# Designing a minibinder against bacterial xanthine-guanine phosphoribosyltransferase

A tryptophan on a β-strand is the landmark of this site on bacterial xanthine-guanine phosphoribosyltransferase, an enzyme of purine salvage. The binder is a helical protein of 94 residues. All structures and binding effects described here are computed rather than measured.

Target sequence: MSDTDFSTHERFFVSWEELHRDTRKLAKRLLPAEQWQGAIAITRGGLIPAAIIARELNIRLIDTICIKTYDYQERGDSKIIKQCDTDGTRMLLIDDLVDTGKTARAVKSIVPNARFVTVYAKPEGRREVDDFIKEVPQDTWINFPWDMELNYSSPLVDRED

Starting binder: GLKGMSPNQIVFKLLEDAEEKGPQAKKDFFKISRAIDSHDEKDDFFYKLGVIIEKYAGDKEKLFAKVDKLLDEFGLKDKEVRDAAHRLVRALIQ

Folding the sequences together gives this model.
Amino acid sequence: MSDTDFSTHERFFVSWEELHRDTRKLAKRLLPAEQWQGAIAITRGGLIPAAIIARELNIRLIDTICIKTYDYQERGDSKIIKQCDTDGTRMLLIDDLVDTGKTARAVKSIVPNARFVTVYAKPEGRREVDDFIKEVPQDTWINFPWDMELNYSSPLVDRED
Amino acid sequence: GLKGMSPNQIVFKLLEDAEEKGPQAKKDFFKISRAIDSHDEKDDFFYKLGVIIEKYAGDKEKLFAKVDKLLDEFGLKDKEVRDAAHRLVRALIQ
């Protein structure tokens, strides 16, 4: 796997260990921890990064903002399913990835004083995030560890259709 | 065949198939991908697209009707994005 150039295959694979390591690097940049009263995860991708960061910074107050794409019969805007009761002052806003920045702009209007961080960023959305660990090319498919198969797989001969 | 594949594996297969068809199919895949900002929703879209193609490849009229319905469900109204989806599907069923 290390011999494969994921950029030529338009893929980026993230292991659990790599995600944990990168997210801890991000947490280190957010010190001192006393400046933060809480963290807000953008669901669902932000949940695991937020858990890691909150653990590293000893943050107990963890809230969420839940977003869903609207039905096409609506206006086509993202729908906020759940928001939080803060303007984001002294809060971290956490997601796994900022892509084009569309989601970021919607969420930042809800919690405008939060510091927005992601583990990874793509060029089109990069300006919407305050910090991130690694930039990946825009046309890259990212395989997060929670998206990968964790089950025992059938022998290859049984899957060769 | 998608038999026994997880949603994740179906998306991988779809991208592999697009890569095999050439640069345009790959460009079309990522044009659609950029129109769906959330990674979770990208996964859902491409998983469902793969299933639709597998099930309806033999019936082009029904296939494209299902593709259009899927695009509508995800709010993908942009003509360029819809055209990219149609081109991609055409390439994949050859």
């Amino acid at each position: 796997m290390s011999d494969t150039d994921f950029s030529t295959h338009e893929r980026f694979f993230v292991s659990w260990e790599e995600l944990h390591r990168d997210t801890r690097k991000l947490a280190k940049r957010l010190l001192p921890a006393e400046q933060w009263q809480g963290a807000i995860a953008i669901t669902r991708g932000g949940l695991i990064p937020a858990a890691i960061i909150a653990r590293e910074l000893n943050i107990r107050l963890i809230d969420t903002i839940c977003i869903k794409t609207y039905d096409y019969q609506e206006r086509g805007d993202s729908k906020i399913i759940k928001q939080c009761d803060t303007d984001g002052t002294r809060m971290l806003l956490i997601d796994d990835l900022v892509d084009t920045g569309k989601t970021a702009r919607a969420v930042k209007s809800i919690v405008p004083n939060a510091r927005f961080v992601t583990v990874y960023a793509k060029p089109e959305g990069r300006r919407e995030v305050d910090d991130f660990i690694k930039e990946v090319p825009q046309d890259t498919w990212i395989n997060f560890p929670w998206d990968m198969e964790l089950n025992y797989s059938s022998p290859l001969v049984d899957r060769e259709d | 065949g998608l038999k026994g594949m997880s949603p994740n594996q179906i998306v991988f297969k779809l991208l592999e198939d697009a890569e095999e068809k050439g640069p345009q199919a790959k460009k079309d895949f990522f044009k659609i991908s950029r129109a769906i900002d959330s990674h979770d929703e990208k996964d859902d879209f491409f998983y469902k697209l793969g299933v639709i193609i597998e099930k309806y490849a033999g019936d082009k009229e029904k296939l494209f009707a299902k593709v259009d319905k899927l695009l509508d469900e995800f709010g993908l109204k942009d003509k360029e994005v819809r055209d990219a989806a149609h081109r991609l599907v055409r390439a994949l069923i050859q």

In the starting model, binder residues from helices 1 to 3 gather around that tryptophan, target W141. Helix 1 also reaches target R11 and N143, while the loop after helix 2 meets the target loop running from D99 toward T103. Each variant is made from, and compared with, the best design so far.

## F30->Y + D43->F

Binder F30 rests against target D139, T140 and W141, and binder D43 lies near the like charge of target D147. The pair is probably a neutral change for predicted binding and is not kept.

The pose shifts, Y30 hydrogen-bonds to the backbone of target W141, and F43 contacts target D147. A new bond and relief from repulsion both look useful, so the contacts leave the lack of gain unexplained.

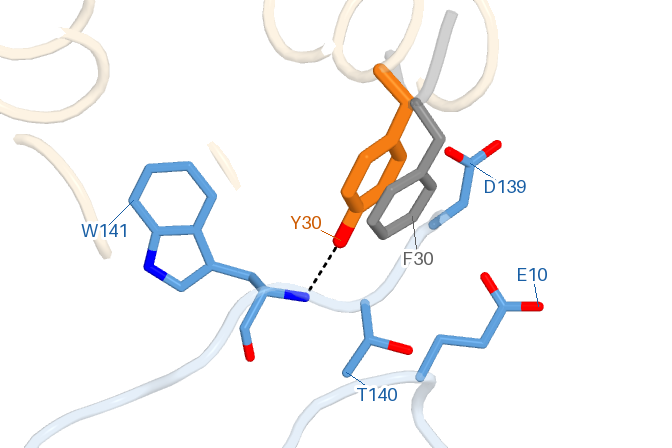
F30->Y beside target D139, T140 and W141, with the old side chain gray, the new one orange and target residues blue. Throughout, dashed lines are the polar contacts of just the one model drawn; the text goes by what most predictions agree on, which may be fewer bonds.

## V11->I + F30->T + D37->H + E73->V

Binder V11 and F30 both contact target W141, D37 hydrogen-bonds to target T100 and T103, and E73 grazes target Y70 and Y72. Modeling suggests that the binder loses much of its affinity with these mutations, and they are dropped.

No reliable binding arrangement emerges, so there are no new contacts to interpret and no single mutation can be blamed.

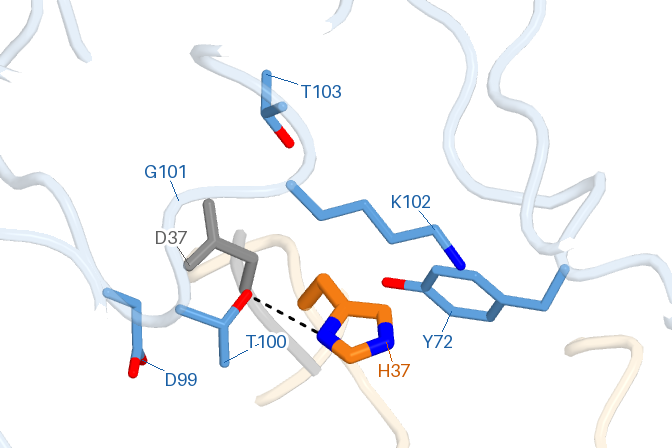
D37->H with target D99, T100, K102 and T103.

## F12->N

Binder F12, on helix 1, lies against target F13 and N143. With F12->N, the binder is predicted to hold the target more tightly, and this becomes the best design so far.

N12 hydrogen-bonds to target N143, as binder N8 now does too, and binder H39 gains contact with target I142. An amide can both donate and accept hydrogen bonds, which likely suits the target asparagine better than a phenyl ring does.

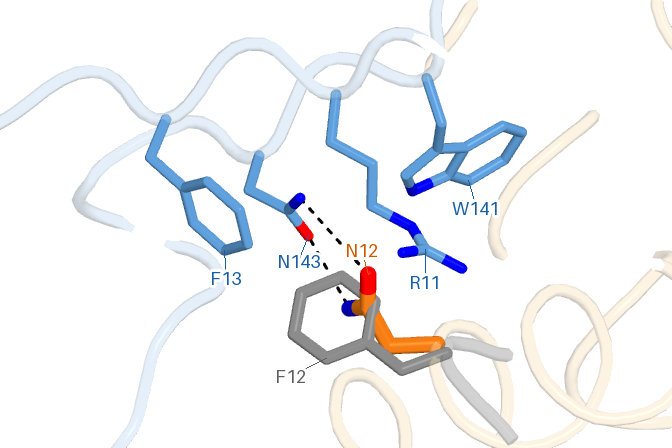
F12->N among target R11, F13, W141 and N143.

## F30->R + H39->F

Binder F30 covers target D139 and T140. Binder H39 nestles against target W141, I142 and F144 and hydrogen-bonds to the I142 backbone. The prediction is a far worse binder, and the variant is discarded.

R30 retains only D139, without forming a salt bridge. F39 keeps the same neighbors but has no ring nitrogen for the backbone bond. Either loss could matter, and the histidine may be valuable because it combines packing with polarity.

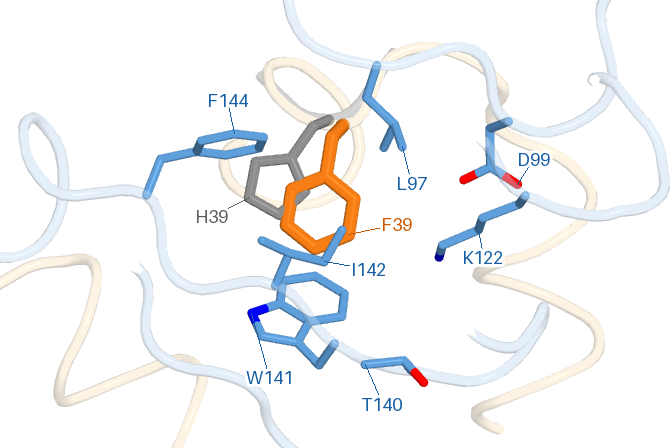
H39->F next to target W141, I142 and F144.

## L15->Y

Binder L15, on helix 1, leans on target R11. Modeled affinity falls upon L15->Y, so the leucine stays.

Y15 reaches both target R11 and W141, and binder E16 replaces E19 as the salt-bridge partner of R11. Binder H39 gains a bond to target D147 but loses W141, and binder N8 loses its bond to target N143. The larger ring seems to disturb its neighbors more than it adds.

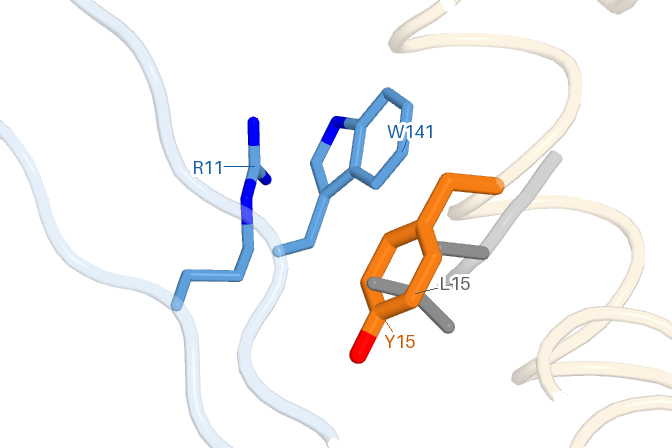
L15->Y with target R11 and W141.

## D43->I + D72->N

Binder D43, on helix 3, touches target W141 and sits near the negative charge of target D147. Binder D72 only brushes target Y70. With this pair, the binder is expected to bind far more tightly, and both mutations are carried forward.

I43 lies against W141 and D147 with no repulsion, and binder N8 gains a hydrogen bond to W141. N72 remains peripheral, grazing target Y72. Position 43 is the likelier source of the gain, although it is not isolated. Since the earlier variant with F43 gains nothing, side-chain shape may matter as well as charge.

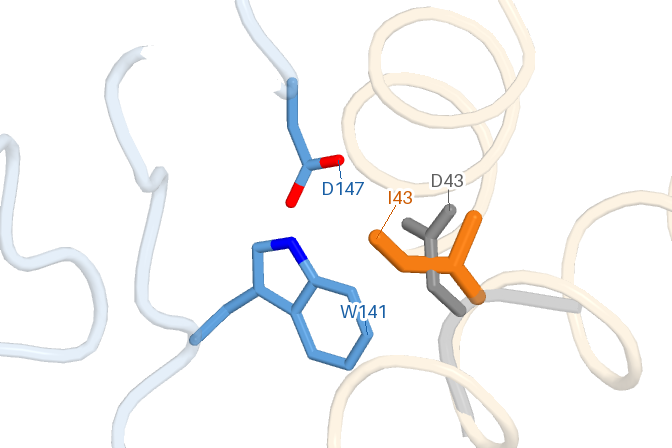
D43->I beside target W141 and D147.

## V11->A

Binder V11, on helix 1, sits directly against target W141. The computed result is a much weaker binder, and the valine is retained.

A11 scarcely reaches the tryptophan, and the pose shifts. Binder N12, L15 and F30 pick up contacts with W141 while N8 loses its bond there. The branched valine probably fills a space that sets the seating of helix 1, and the replacement contacts do not compensate.

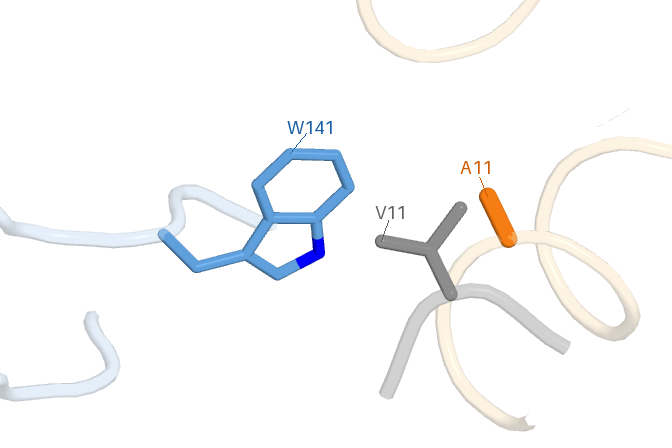
V11->A against target W141.

## K26->D + D37->Y

Binder K26 forms a salt bridge with target E10. Binder D37 hydrogen-bonds to the backbone of target T100, K102 and T103 and to both threonine side chains. Modeling suggests a loss of affinity, and neither mutation is kept.

D26 puts an acid beside target E10. Y37 turns toward target T69, D77 and S78, keeping contact with K102 but abandoning the threonine bonds. Both the charge reversal and the lost network are plausible costs.

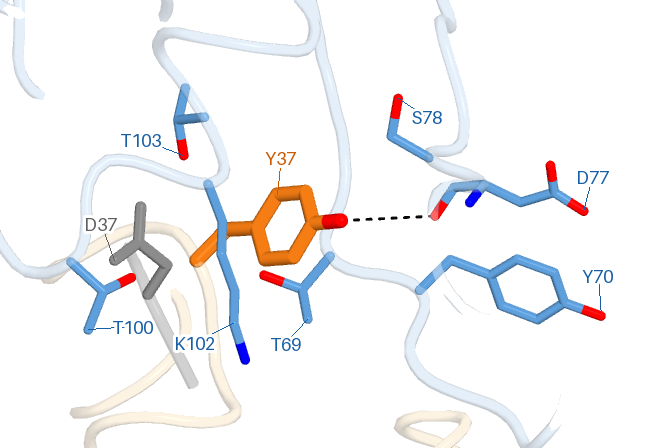
D37->Y among target T69, D77, S78, T100, K102 and T103.

## N12->F + I43->D

Binder N12 hydrogen-bonds to target R11 and N143, and binder I43 contacts target W141 and D147. With both starting residues restored, the binder is predicted to bind far less tightly, and the reversal is rejected.

F12 touches target R11 and F13 without those bonds, D43 again faces the charge of D147, and binder N8 loses its bond to W141. Binder N72 is still present, which supports the inference that position 43 drives the earlier gain.

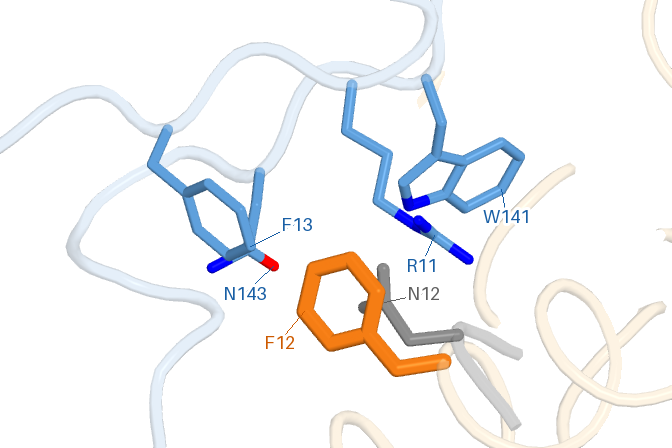
N12->F with target R11, F13, W141 and N143.

## G4->W + S33->F

Binder G4 has no lasting contact with the target, and S33, on helix 2, just grazes target W141. This pair is predicted to make a much poorer binder and is set aside.

W4 finds no steady partner. F33 spreads over target D139, T140 and W141, but binder F29 loses W141, F30 loses T140, and H39 loses its bond to the I142 backbone. The added ring probably crowds an occupied surface, though a cost from replacing the glycine cannot be excluded.

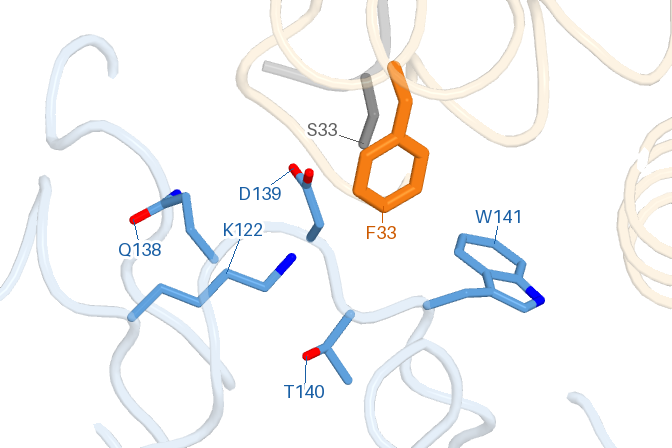
S33->F near target D139, T140 and W141.

## E16->D + E19->I + S38->D + E41->D

Binder E16 barely reaches target R11, while E19 forms a salt bridge with it but lies near the like charge of target E10. Binder S38 skims target T103, and E41 contacts target K68 and hydrogen-bonds to T69. Modeled affinity rises with this set, which becomes the best design so far.

D16 takes over the bridge to R11, letting I19 rest on E10 without repulsion, and binder N12 adds a backbone hydrogen bond with R11. D41 keeps the T69 bonds, and D38 only grazes T69. Better charge placement on helix 1 is a reasonable explanation, but no mutation is tested alone.

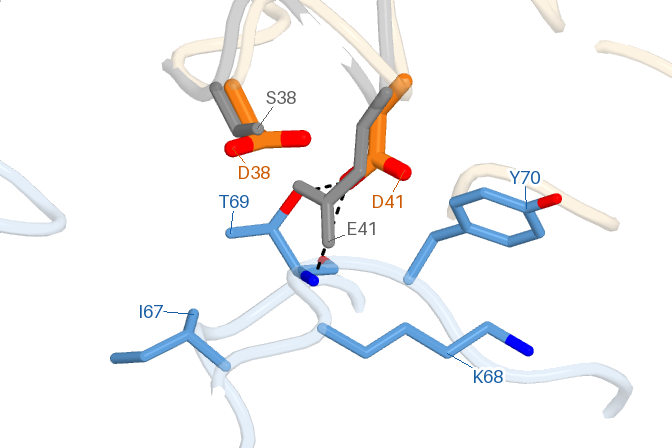
E41->D and S38->D beside target K68, T69 and Y70.

## D37->H + G75->Y

Binder D37 bonds to the side chains and backbone of target T100 and T103, while binder G75 lightly touches target G76. With these mutations, the modeled binder holds the target less tightly, so they are not adopted.

Y75 gains contact with target Y70 and D71. H37 keeps a bond to T100 and contact with K102, but loses T103 and the backbone bonds. An imidazole likely cannot accept hydrogen bonds from as many directions as a carboxylate.

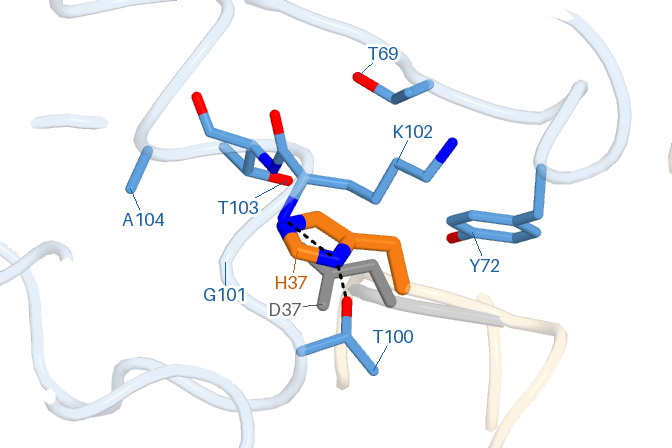
D37->H at target T100, G101, K102 and T103.

## I19->Y + D37->L

Binder I19 rests on target E10, and D37 holds its threonine network close to the negative charge of target D99. The prediction is a weaker binder, and the variant is dropped.

Y19 only skims target H9, E10 and R11. L37 contacts target T69, Y72 and K102 but cannot hydrogen-bond through its side chain. Every variant replacing D37 fares worse, suggesting that its bonds outweigh the nearby like charge, though each carries other mutations too.

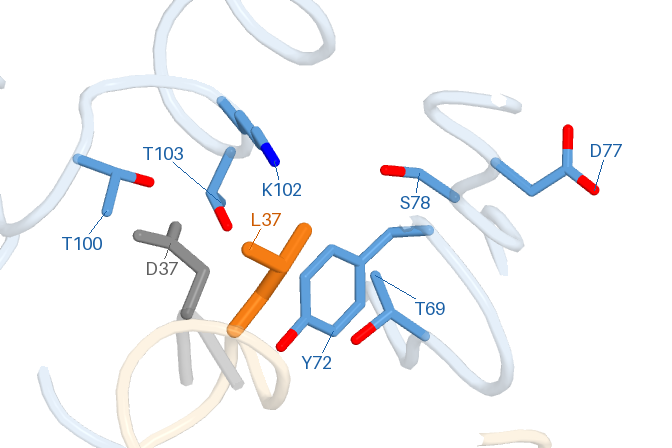
D37->L among target T69, Y72, T100, K102 and T103.

## M5->S + D38->E

Binder M5 and D38, both in loops, make glancing contact with target Y152 and T69 respectively. Modeling suggests that the binder retains its affinity, and the best design so far is unchanged.

S5 stays marginal. The longer E38 contacts target T69 and hydrogen-bonds to T103, but also approaches the acidic target D95. The gain and the repulsion may cancel.

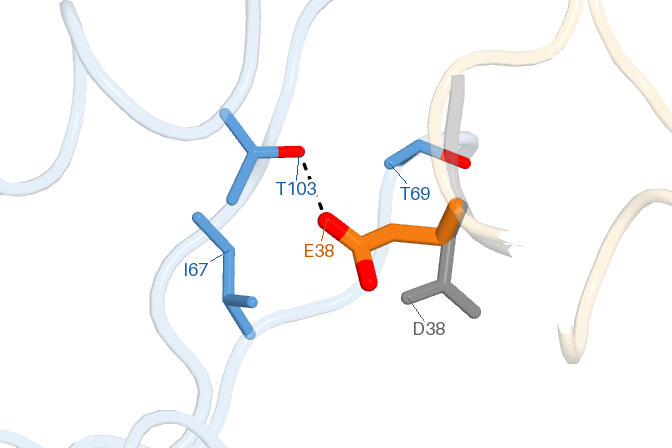
D38->E with target I67, T69 and T103.

## D44->N + F46->A

On helix 3, binder D44 has no persistent target contact, and F46 lies against target W141. With this pair, the binder is expected to bind less tightly, so both original residues stay.

Neither N44 nor A46 holds a steady contact. Losing the phenyl ring beside the tryptophan is the likelier cause, although the two mutations are not separated.

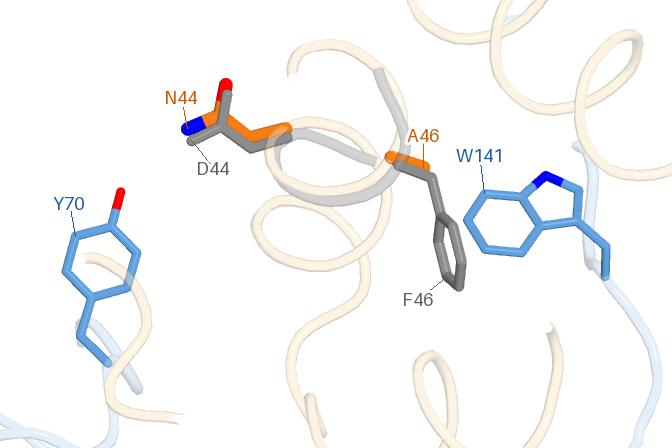
F46->A and D44->N, shown with target Y70 and W141.

## N12->K + L15->V

Binder N12 hydrogen-bonds to target R11 and N143, and L15 also contacts R11. The computed outcome is a poorer binder, and the pair is not carried forward.

K12 finds no stable partner, and V15 contacts W141 in place of R11. Binder S6 and P7 lose target Y152, and N8 trades its bond to W141 for one to the D147 backbone. Lysine probably suits the neighborhood of an arginine poorly, and the shorter valine may add to the rearrangement.

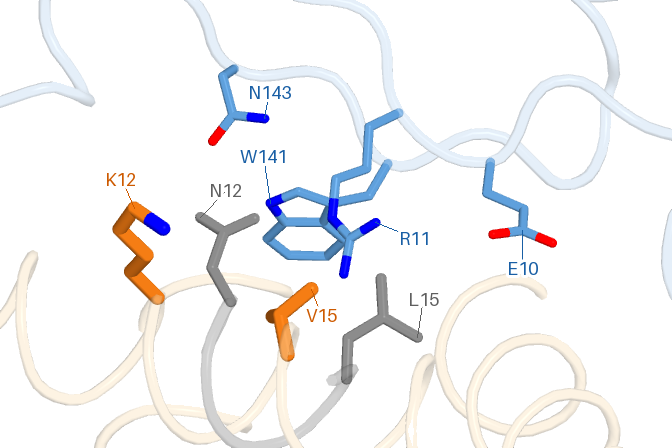
L15->V and N12->K among target E10, R11, W141 and N143.

## The overall best design

The best design carries F12->N + E16->D + E19->I + S38->D + E41->D + D43->I + D72->N. It is predicted to bind far better than the starting binder, with a confidently modeled interface.

Final binder: GLKGMSPNQIVNKLLDDAIEKGPQAKKDFFKISRAIDDHDDKIDFFYKLGVIIEKYAGDKEKLFAKVDKLLNEFGLKDKEVRDAAHRLVRALIQ

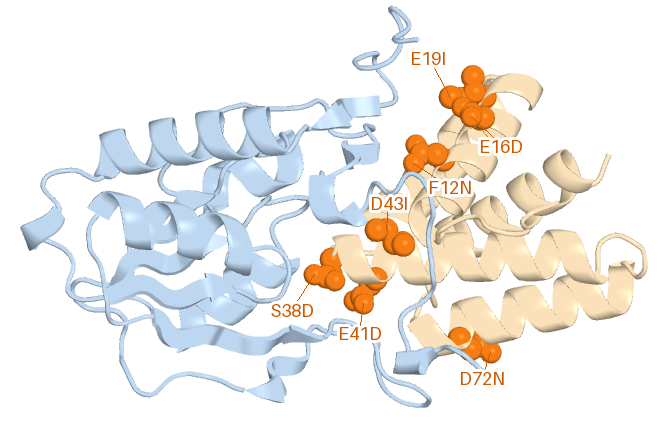
The whole final complex, with the target pale blue, the binder pale orange and side chains that differ from the start as orange spheres.

## What this target wants

The predictions favor a fitted nonpolar surround for target W141, supplied by binder V11, F29, I43 and F46, with F30 on the adjoining D139 and T140. The evidence is most direct for V11. Position 43 appears to suit a branched, uncharged side chain because target D147 is close by.

Around that core, the models favor specific polar partners: asparagines at binder positions 8 and 12 for target N143, histidine at 39 for the I142 backbone, and aspartate at 37 for T100 and T103. Binder D41 bonds to target T69. Binder D16 pairs with target R11 beside L15, and K26 pairs with target E10 beside the uncharged I19.

The predictions argue against shrinking binder positions 11 or 46, adding aromatic bulk at 15 or 33, placing acids at 26 or 43, and trading the hydrogen bonds at 12, 37 or 39 for packing alone. Much of this rests on combined mutations, so it is firmest at positions 11, 12 and 15, each of which is also changed on its own.